Nanobody design against a FeoA-like domain from Butyricicoccus

An arginine on a strand marks one edge of the site on our target, the ferrous iron transporter FeoA-like domain-containing protein from Butyricicoccus. Beyond it run a loop and a helix that mix glutamates with hydrophobic side chains. Every structure and binding outcome here is a computed prediction, not an experimental measurement.

Target sequence: MTCCKSSLSQMPAGQQAVIGRIEVPETLAERLTALGILEGTTVKCLGAGPLGDPVAYEVRRTVIALRRADCMGIEVC

Starting nanobody: QVQLQESGGGLVQAGESLRLSCAASGGSSSPHASGWFRQAPGKEREFVASILTKTGIIYAMDFVKGRFTISRDNSKNTLYLQMNSLKPEDTAVYYCAAVFATRRSGRVRLYAYWGQGTQVTVSS

Numbering is sequential along each chain, with no antibody scheme. Initially, the binder's CDR3 lies along the target loop: Arg107, Val108 and Leu110 hydrogen-bond to the backbones of target Glu23, Val24 and Ile22, respectively, and Arg109 rests against target Arg21 and Glu23. Framework Phe37 and Phe47 touch target Leu38 and Gly36. Each round changes the template, meaning the best binder so far.

Round 1. Changing glycine 106 to arginine in CDR3 makes predicted affinity fall sharply. The glycine only grazes target Pro25 and Glu26, and the variant cannot be placed with confidence. The loop may need glycine's flexibility, or lack room for a long side chain.

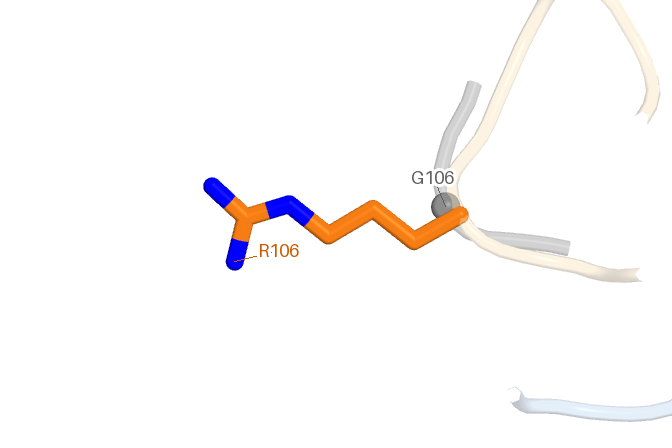
Glycine 106 to arginine, with old side chains gray, new ones orange and target residues blue, though none is near enough to draw here. Dashes in these pictures mark polar contacts in a single prediction; the text counts only contacts that most of the models share.

Round 2. Alanine 33 to valine, arginine 103 to asparagine and valine 108 to leucine together are predicted to weaken binding. Binder positions 33 and 103 make no steady contact either way. Leu108 keeps the backbone bond and reaches target Ala29, while Arg109 slips off target Glu23. No single change can be blamed.

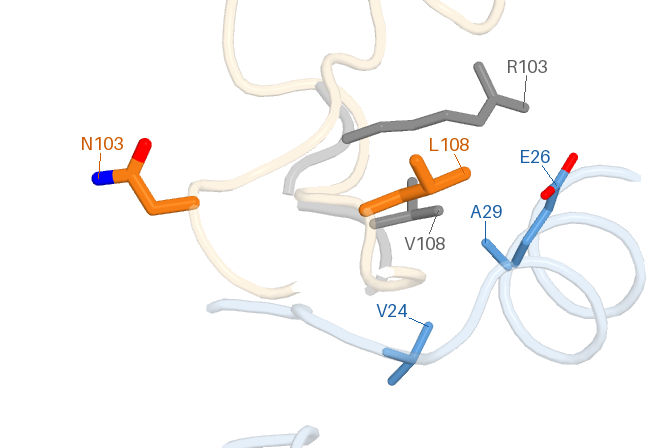
Valine 108 to leucine and arginine 103 to asparagine, with target Val24, Glu26 and Ala29.

Round 3. Arginine 109 to phenylalanine gives a poorer predicted binder. Removing a positive charge beside target Arg21 looks sensible, yet the pose becomes uncertain. Arginine's long, polar side chain probably suits the neighboring target Glu23 well enough to offset the repulsion.

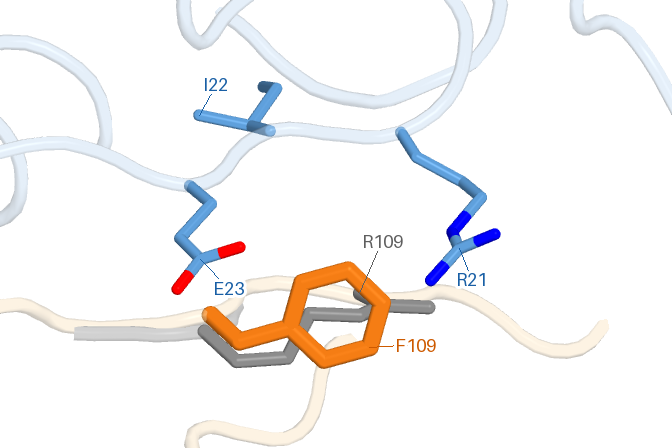
Arginine 109 to phenylalanine, with target Arg21, Ile22 and Glu23.

Round 4. Histidine 32 to phenylalanine in CDR1, with threonine 53 to lysine in CDR2, brings a predicted loss. Neither original residue holds a steady contact, nor does the lysine. Phe32 settles against target Glu26, Ala29 and Glu30, so the contacts leave the loss unexplained.

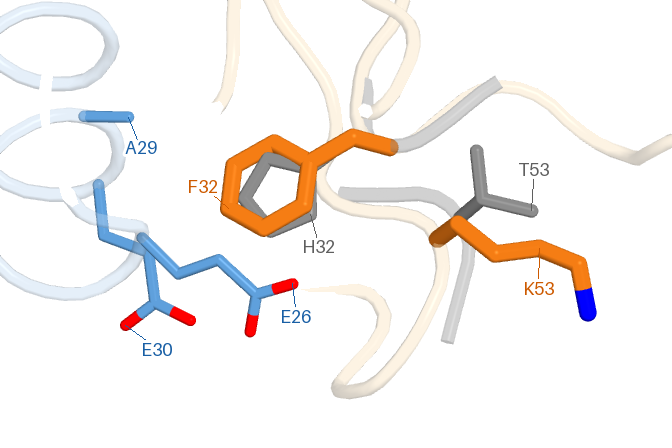
Histidine 32 to phenylalanine and threonine 53 to lysine, with target Glu26, Ala29 and Glu30 and the old binder laid onto the new pose.

Round 5. With isoleucine 58 to threonine in CDR2, predicted affinity rises, and this becomes the template. Neither residue steadily touches the target. However, binder Ser50 gains a hydrogen bond to the backbone of target Ala34, Phe37 reaches target Gly36, and Phe47 reaches target Leu35. The smaller, polar residue may help this face settle against the helix end.

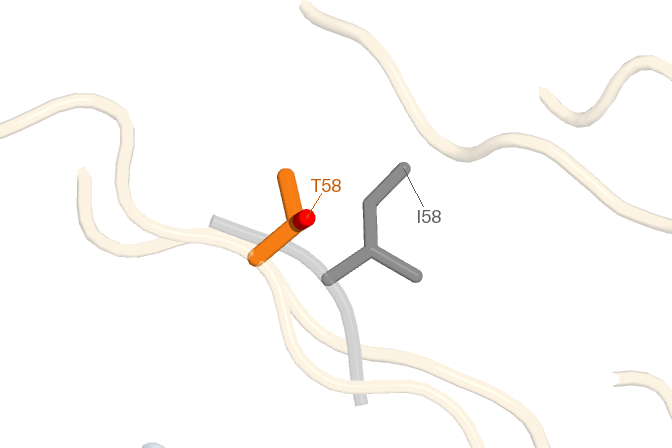
Isoleucine 58 to threonine, with no target residue near enough to draw.

Round 6. Phenylalanine 100 to asparagine plus valine 108 to leucine, both in CDR3, is expected to reduce affinity. Position 100 stays off the target and 108 keeps its contacts. Binder Ser50 shifts its bond from target Ala34 to Thr33, and the framework loses contact with target Gly36 and Arg60. New contacts to target Glu23 and Glu30 apparently do not compensate.

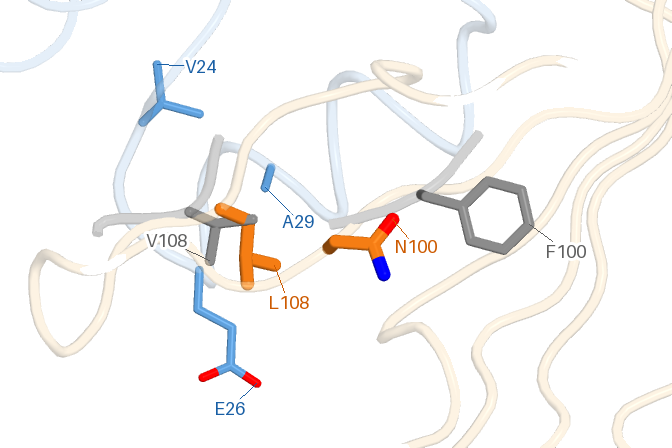
Valine 108 to leucine and phenylalanine 100 to asparagine, with target Val24, Glu26 and Ala29.

Round 7. Tyrosine 59 to isoleucine, arginine 109 to tyrosine and leucine 110 to histidine produce a large predicted loss. No reliable pose remains. In the template, Tyr59 touches target Ala34, Arg109 lies by target Arg21 and Glu23, and Leu110 nestles among target Ile22, Ala29 and Thr33. Polar histidine may suit that largely nonpolar patch poorly, though its effect is not isolated.

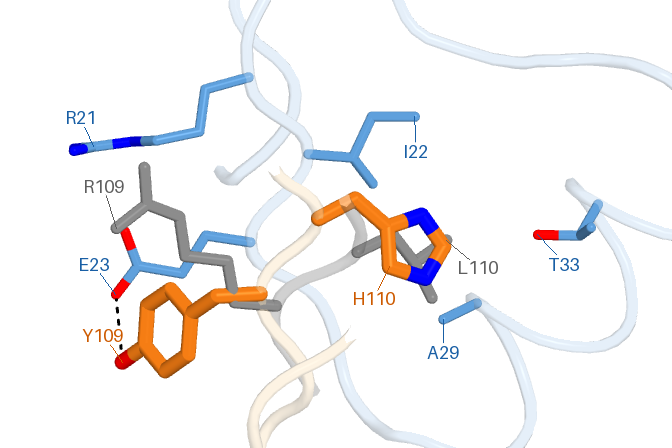
Leucine 110 to histidine and arginine 109 to tyrosine, with target Arg21, Ile22, Glu23, Ala29 and Thr33.

Round 8. Valine 99 to proline in CDR3 is predicted to weaken binding greatly. Valine sits against target Thr33 and Leu38, whereas proline holds neither. The bond from Ser50 to target Ala34 also goes, although Gly106 gains one to target Glu26. Proline probably distorts the base of the loop as well as removing hydrophobic packing.

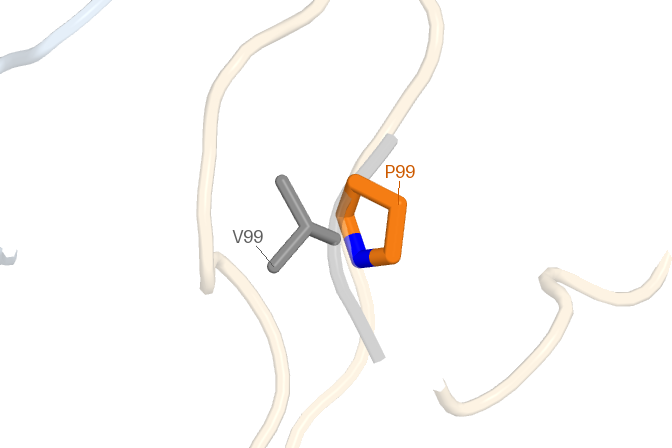
Valine 99 to proline, with the old binder laid onto the new pose and no target residue near enough to draw.

Round 9. Isoleucine 57 to serine with valine 108 to leucine is expected to enhance affinity, and both enter the template. Position 57, in CDR2, stays off the target, and Leu108 repeats valine's contacts. Elsewhere, Leu52 gains target Glu30 and Arg104 gains target Glu23. Leu108 has also appeared in losing combinations, so the serine may matter more, but it is not tested alone.

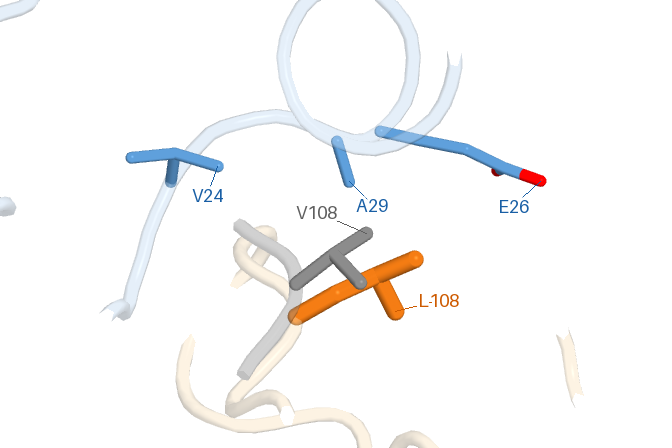
Valine 108 to leucine, with target Val24, Glu26 and Ala29.

Round 10. Tyrosine 59 to arginine, leucine 108 to isoleucine and arginine 109 to valine make a much poorer predicted binder. Positions 59 and 108 keep their partners, while Val109 touches target Glu23 but no longer Arg21. Packing by Ser50, Leu52 and Arg104 disappears. Relieving the like-charge pairing again brings no evident benefit.

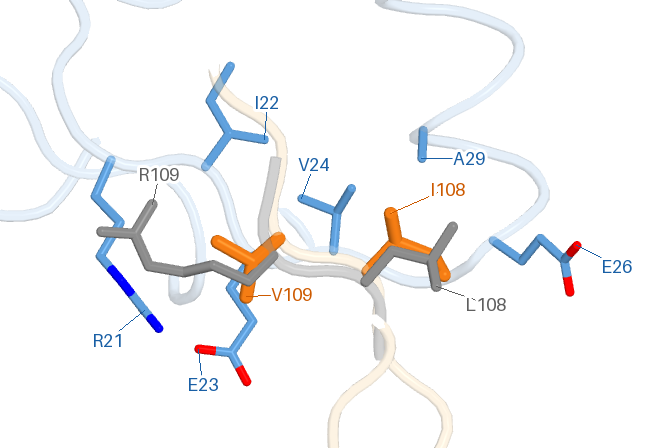
Leucine 108 to isoleucine and arginine 109 to valine, with target Arg21 through Val24, Glu26 and Ala29.

Round 11. Alanine 33 to serine in CDR1 leaves predicted affinity essentially unchanged, and the template stands. The new hydroxyl turns simple packing against target Thr33 into a hydrogen bond, while His32 moves from that threonine to target Ala29 and Glu30. The bond may only repay the cost of shedding water.

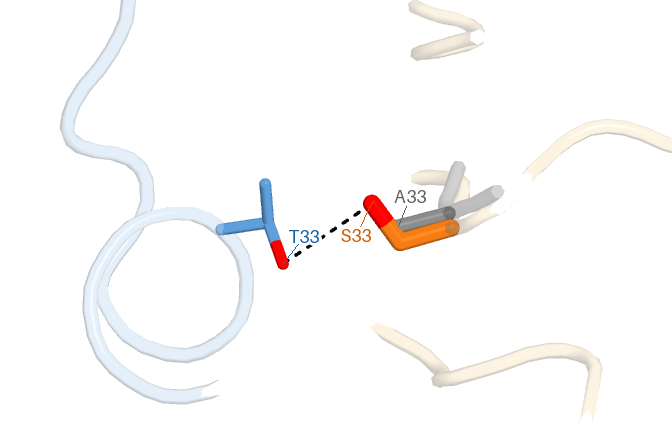
Alanine 33 to serine, with target Thr33.

Round 12. Threonine 102 to glutamate in CDR3 makes no appreciable difference to predicted binding and is not kept. Neither side chain has a steady target contact, which probably explains why the charge is tolerated.

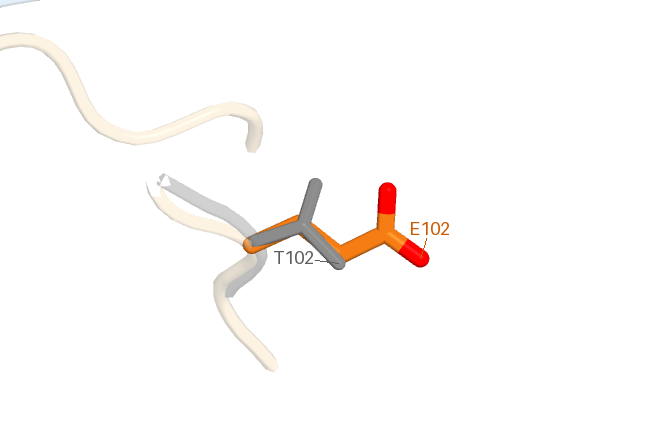
Threonine 102 to glutamate, with no target residue near enough to draw.

Round 13. Serine 28 to threonine, histidine 32 to leucine and alanine 33 to glutamate, all in CDR1, send predicted affinity steeply down. The pose is no longer dependable. Binder Ser28 has no steady partner, but His32 and Ala33 both rest on target Thr33. A glutamate there could be crowded, or repelled by target Glu30.

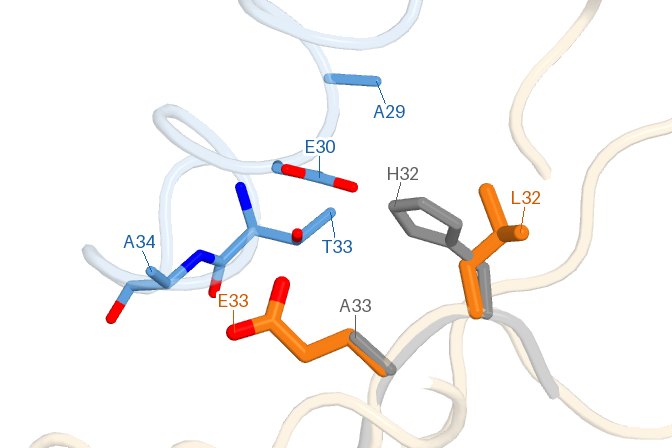
Alanine 33 to glutamate and histidine 32 to leucine, laid onto the earlier pose, with target Ala29, Glu30, Thr33 and Ala34.

Round 14. Serine 50 to tyrosine, arginine 107 to phenylalanine and leucine 110 to tyrosine are predicted to weaken binding severely. The variant finds no convincing placement. The original residues bond to the target backbone at Ala34, Glu23 and Ile22, respectively, and bulky rings at such close quarters may simply not fit.

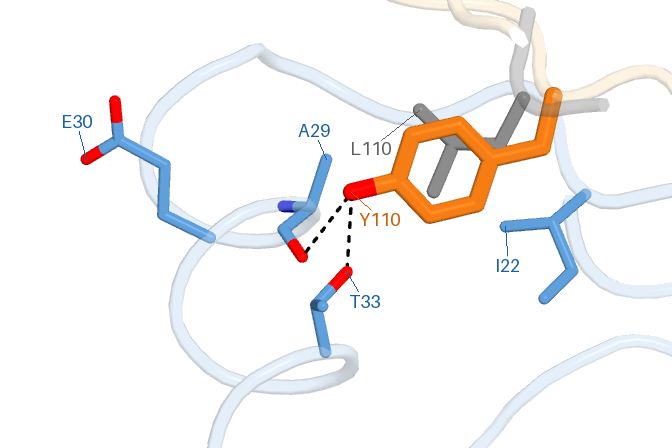
Leucine 110 to tyrosine, with target Ile22, Ala29, Glu30 and Thr33.

Round 15. Alanine 33 to serine, serine 105 to glycine and alanine 112 to leucine yield a predicted gain, and all are carried forward. Ser33 again bonds to target Thr33, and position 105 has no steady contact. Where Ala112 only brushes target Leu38, leucine lies against Leu38 and Glu39, though Trp114 loses Leu38. Since Ser33 alone is neutral, this added CDR3 packing is a plausible cause, but Gly105 may contribute.

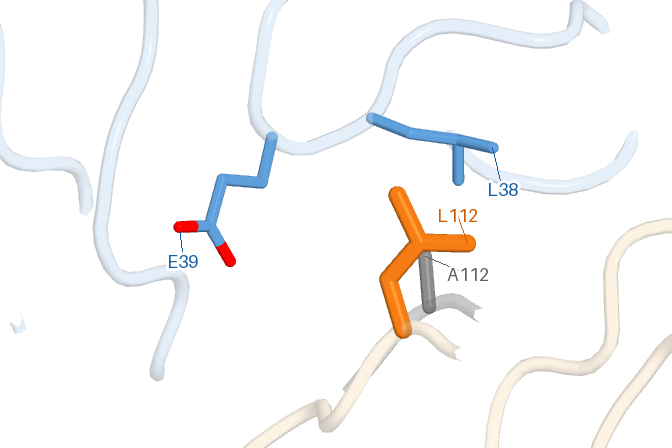
Alanine 112 to leucine, with target Leu38 and Glu39.

Round 16. With valine 99 to glutamate, predicted affinity falls a long way. Glutamate keeps target Leu38 but loses Thr33, while Ser50 releases target Ala34 and Leu110 leaves target Ala29. Burying a charge here is probably costly; as with proline, the disturbance spreads.

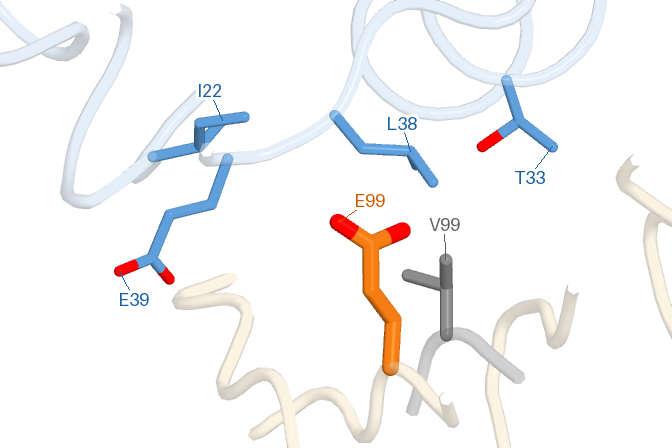
Valine 99 to glutamate, with target Ile22, Thr33, Leu38 and Glu39.

Round 17. Histidine 32 to phenylalanine, serine 33 to alanine and leucine 108 to valine leave predicted binding about level, so the template stays. Phe32 covers more of the target helix, Ala33 trades the hydrogen bond to target Thr33 for packing, and Val108 keeps leucine's contacts. These positions appear to allow some latitude.

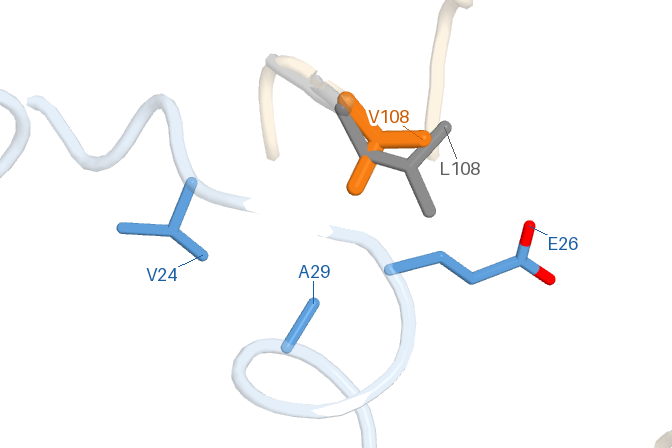
Leucine 108 to valine, with target Val24, Glu26 and Ala29.

Round 18. Serine 33 to glycine, valine 99 to leucine and leucine 110 to phenylalanine are expected to reduce affinity markedly. No trustworthy pose emerges. Glycine removes the hydroxyl that bonds to target Thr33, and the larger residues may overfill the space around target Ile22, Ala29 and Leu38. Their effects cannot be separated.

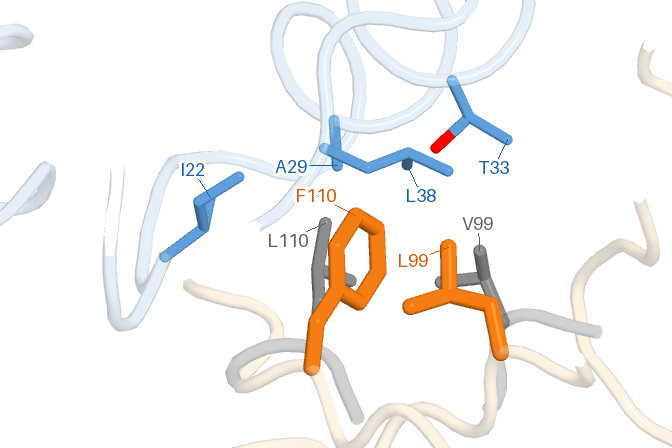
Leucine 110 to phenylalanine and valine 99 to leucine, with target Ile22, Ala29, Thr33 and Leu38.

Round 19. Serine 50 to arginine, arginine 107 to lysine and leucine 108 to isoleucine give a poorer predicted binder. Arg50 preserves the bond to target Ala34, and Ile108 adds target Ala29. Lys107, however, loses Pro25 and the bond to the Glu23 backbone on the target, and Ser33 loses its bond too. Positive charge alone may not replace arginine's hydrogen-bonding geometry.

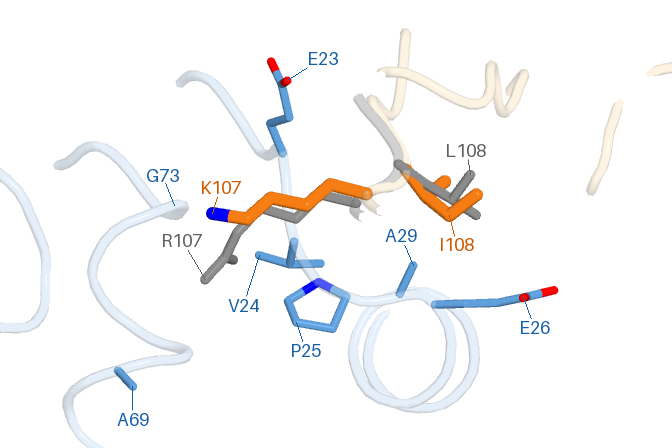
Leucine 108 to isoleucine and arginine 107 to lysine, with target Glu23 through Glu26, Ala29, Ala69 and Gly73.

The best design is the template from round 15, a far better predicted binder than the start, with a confidently modelled interface. It carries Ser33, Ser57, Thr58, Gly105, Leu108 and Leu112.

Final nanobody: QVQLQESGGGLVQAGESLRLSCAASGGSSSPHSSGWFRQAPGKEREFVASILTKTGSTYAMDFVKGRFTISRDNSKNTLYLQMNSLKPEDTAVYYCAAVFATRRGGRLRLYLYWGQGTQVTVSS

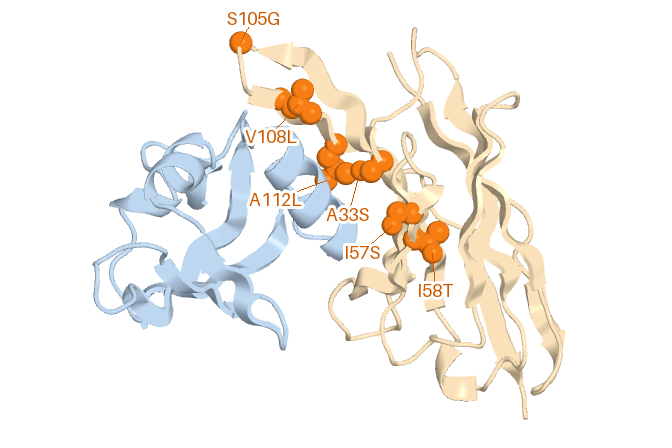
The final complex, with the target pale blue, the binder pale orange and side chains that differ from the start as orange spheres.

The predictions favor a CDR3 that pairs with the target backbone from Ile22 to Val24, using binder Arg107, leucine or valine at 108, and Leu110. Compact hydrophobic residues suit the adjoining surface: binder Val99 against target Thr33 and Leu38, Leu110 against target Ile22 and Ala29, and probably Leu112 against target Leu38. Binder Ser50, Tyr59, Phe37 and Phe47 cover the target from Ala34 to Leu38. Binder Lys54 and Arg103 form salt bridges with target Glu26, although their value is not tested separately.

The predictions also favor keeping binder Gly106 and Arg109, alanine or serine at 33, and small polar residues at 58 and perhaps 57. They argue against proline or glutamate at 99, arginine at 106, and removing Arg109 merely because target Arg21 is near. Rings at 110 also look best avoided, though they appear only alongside other changes.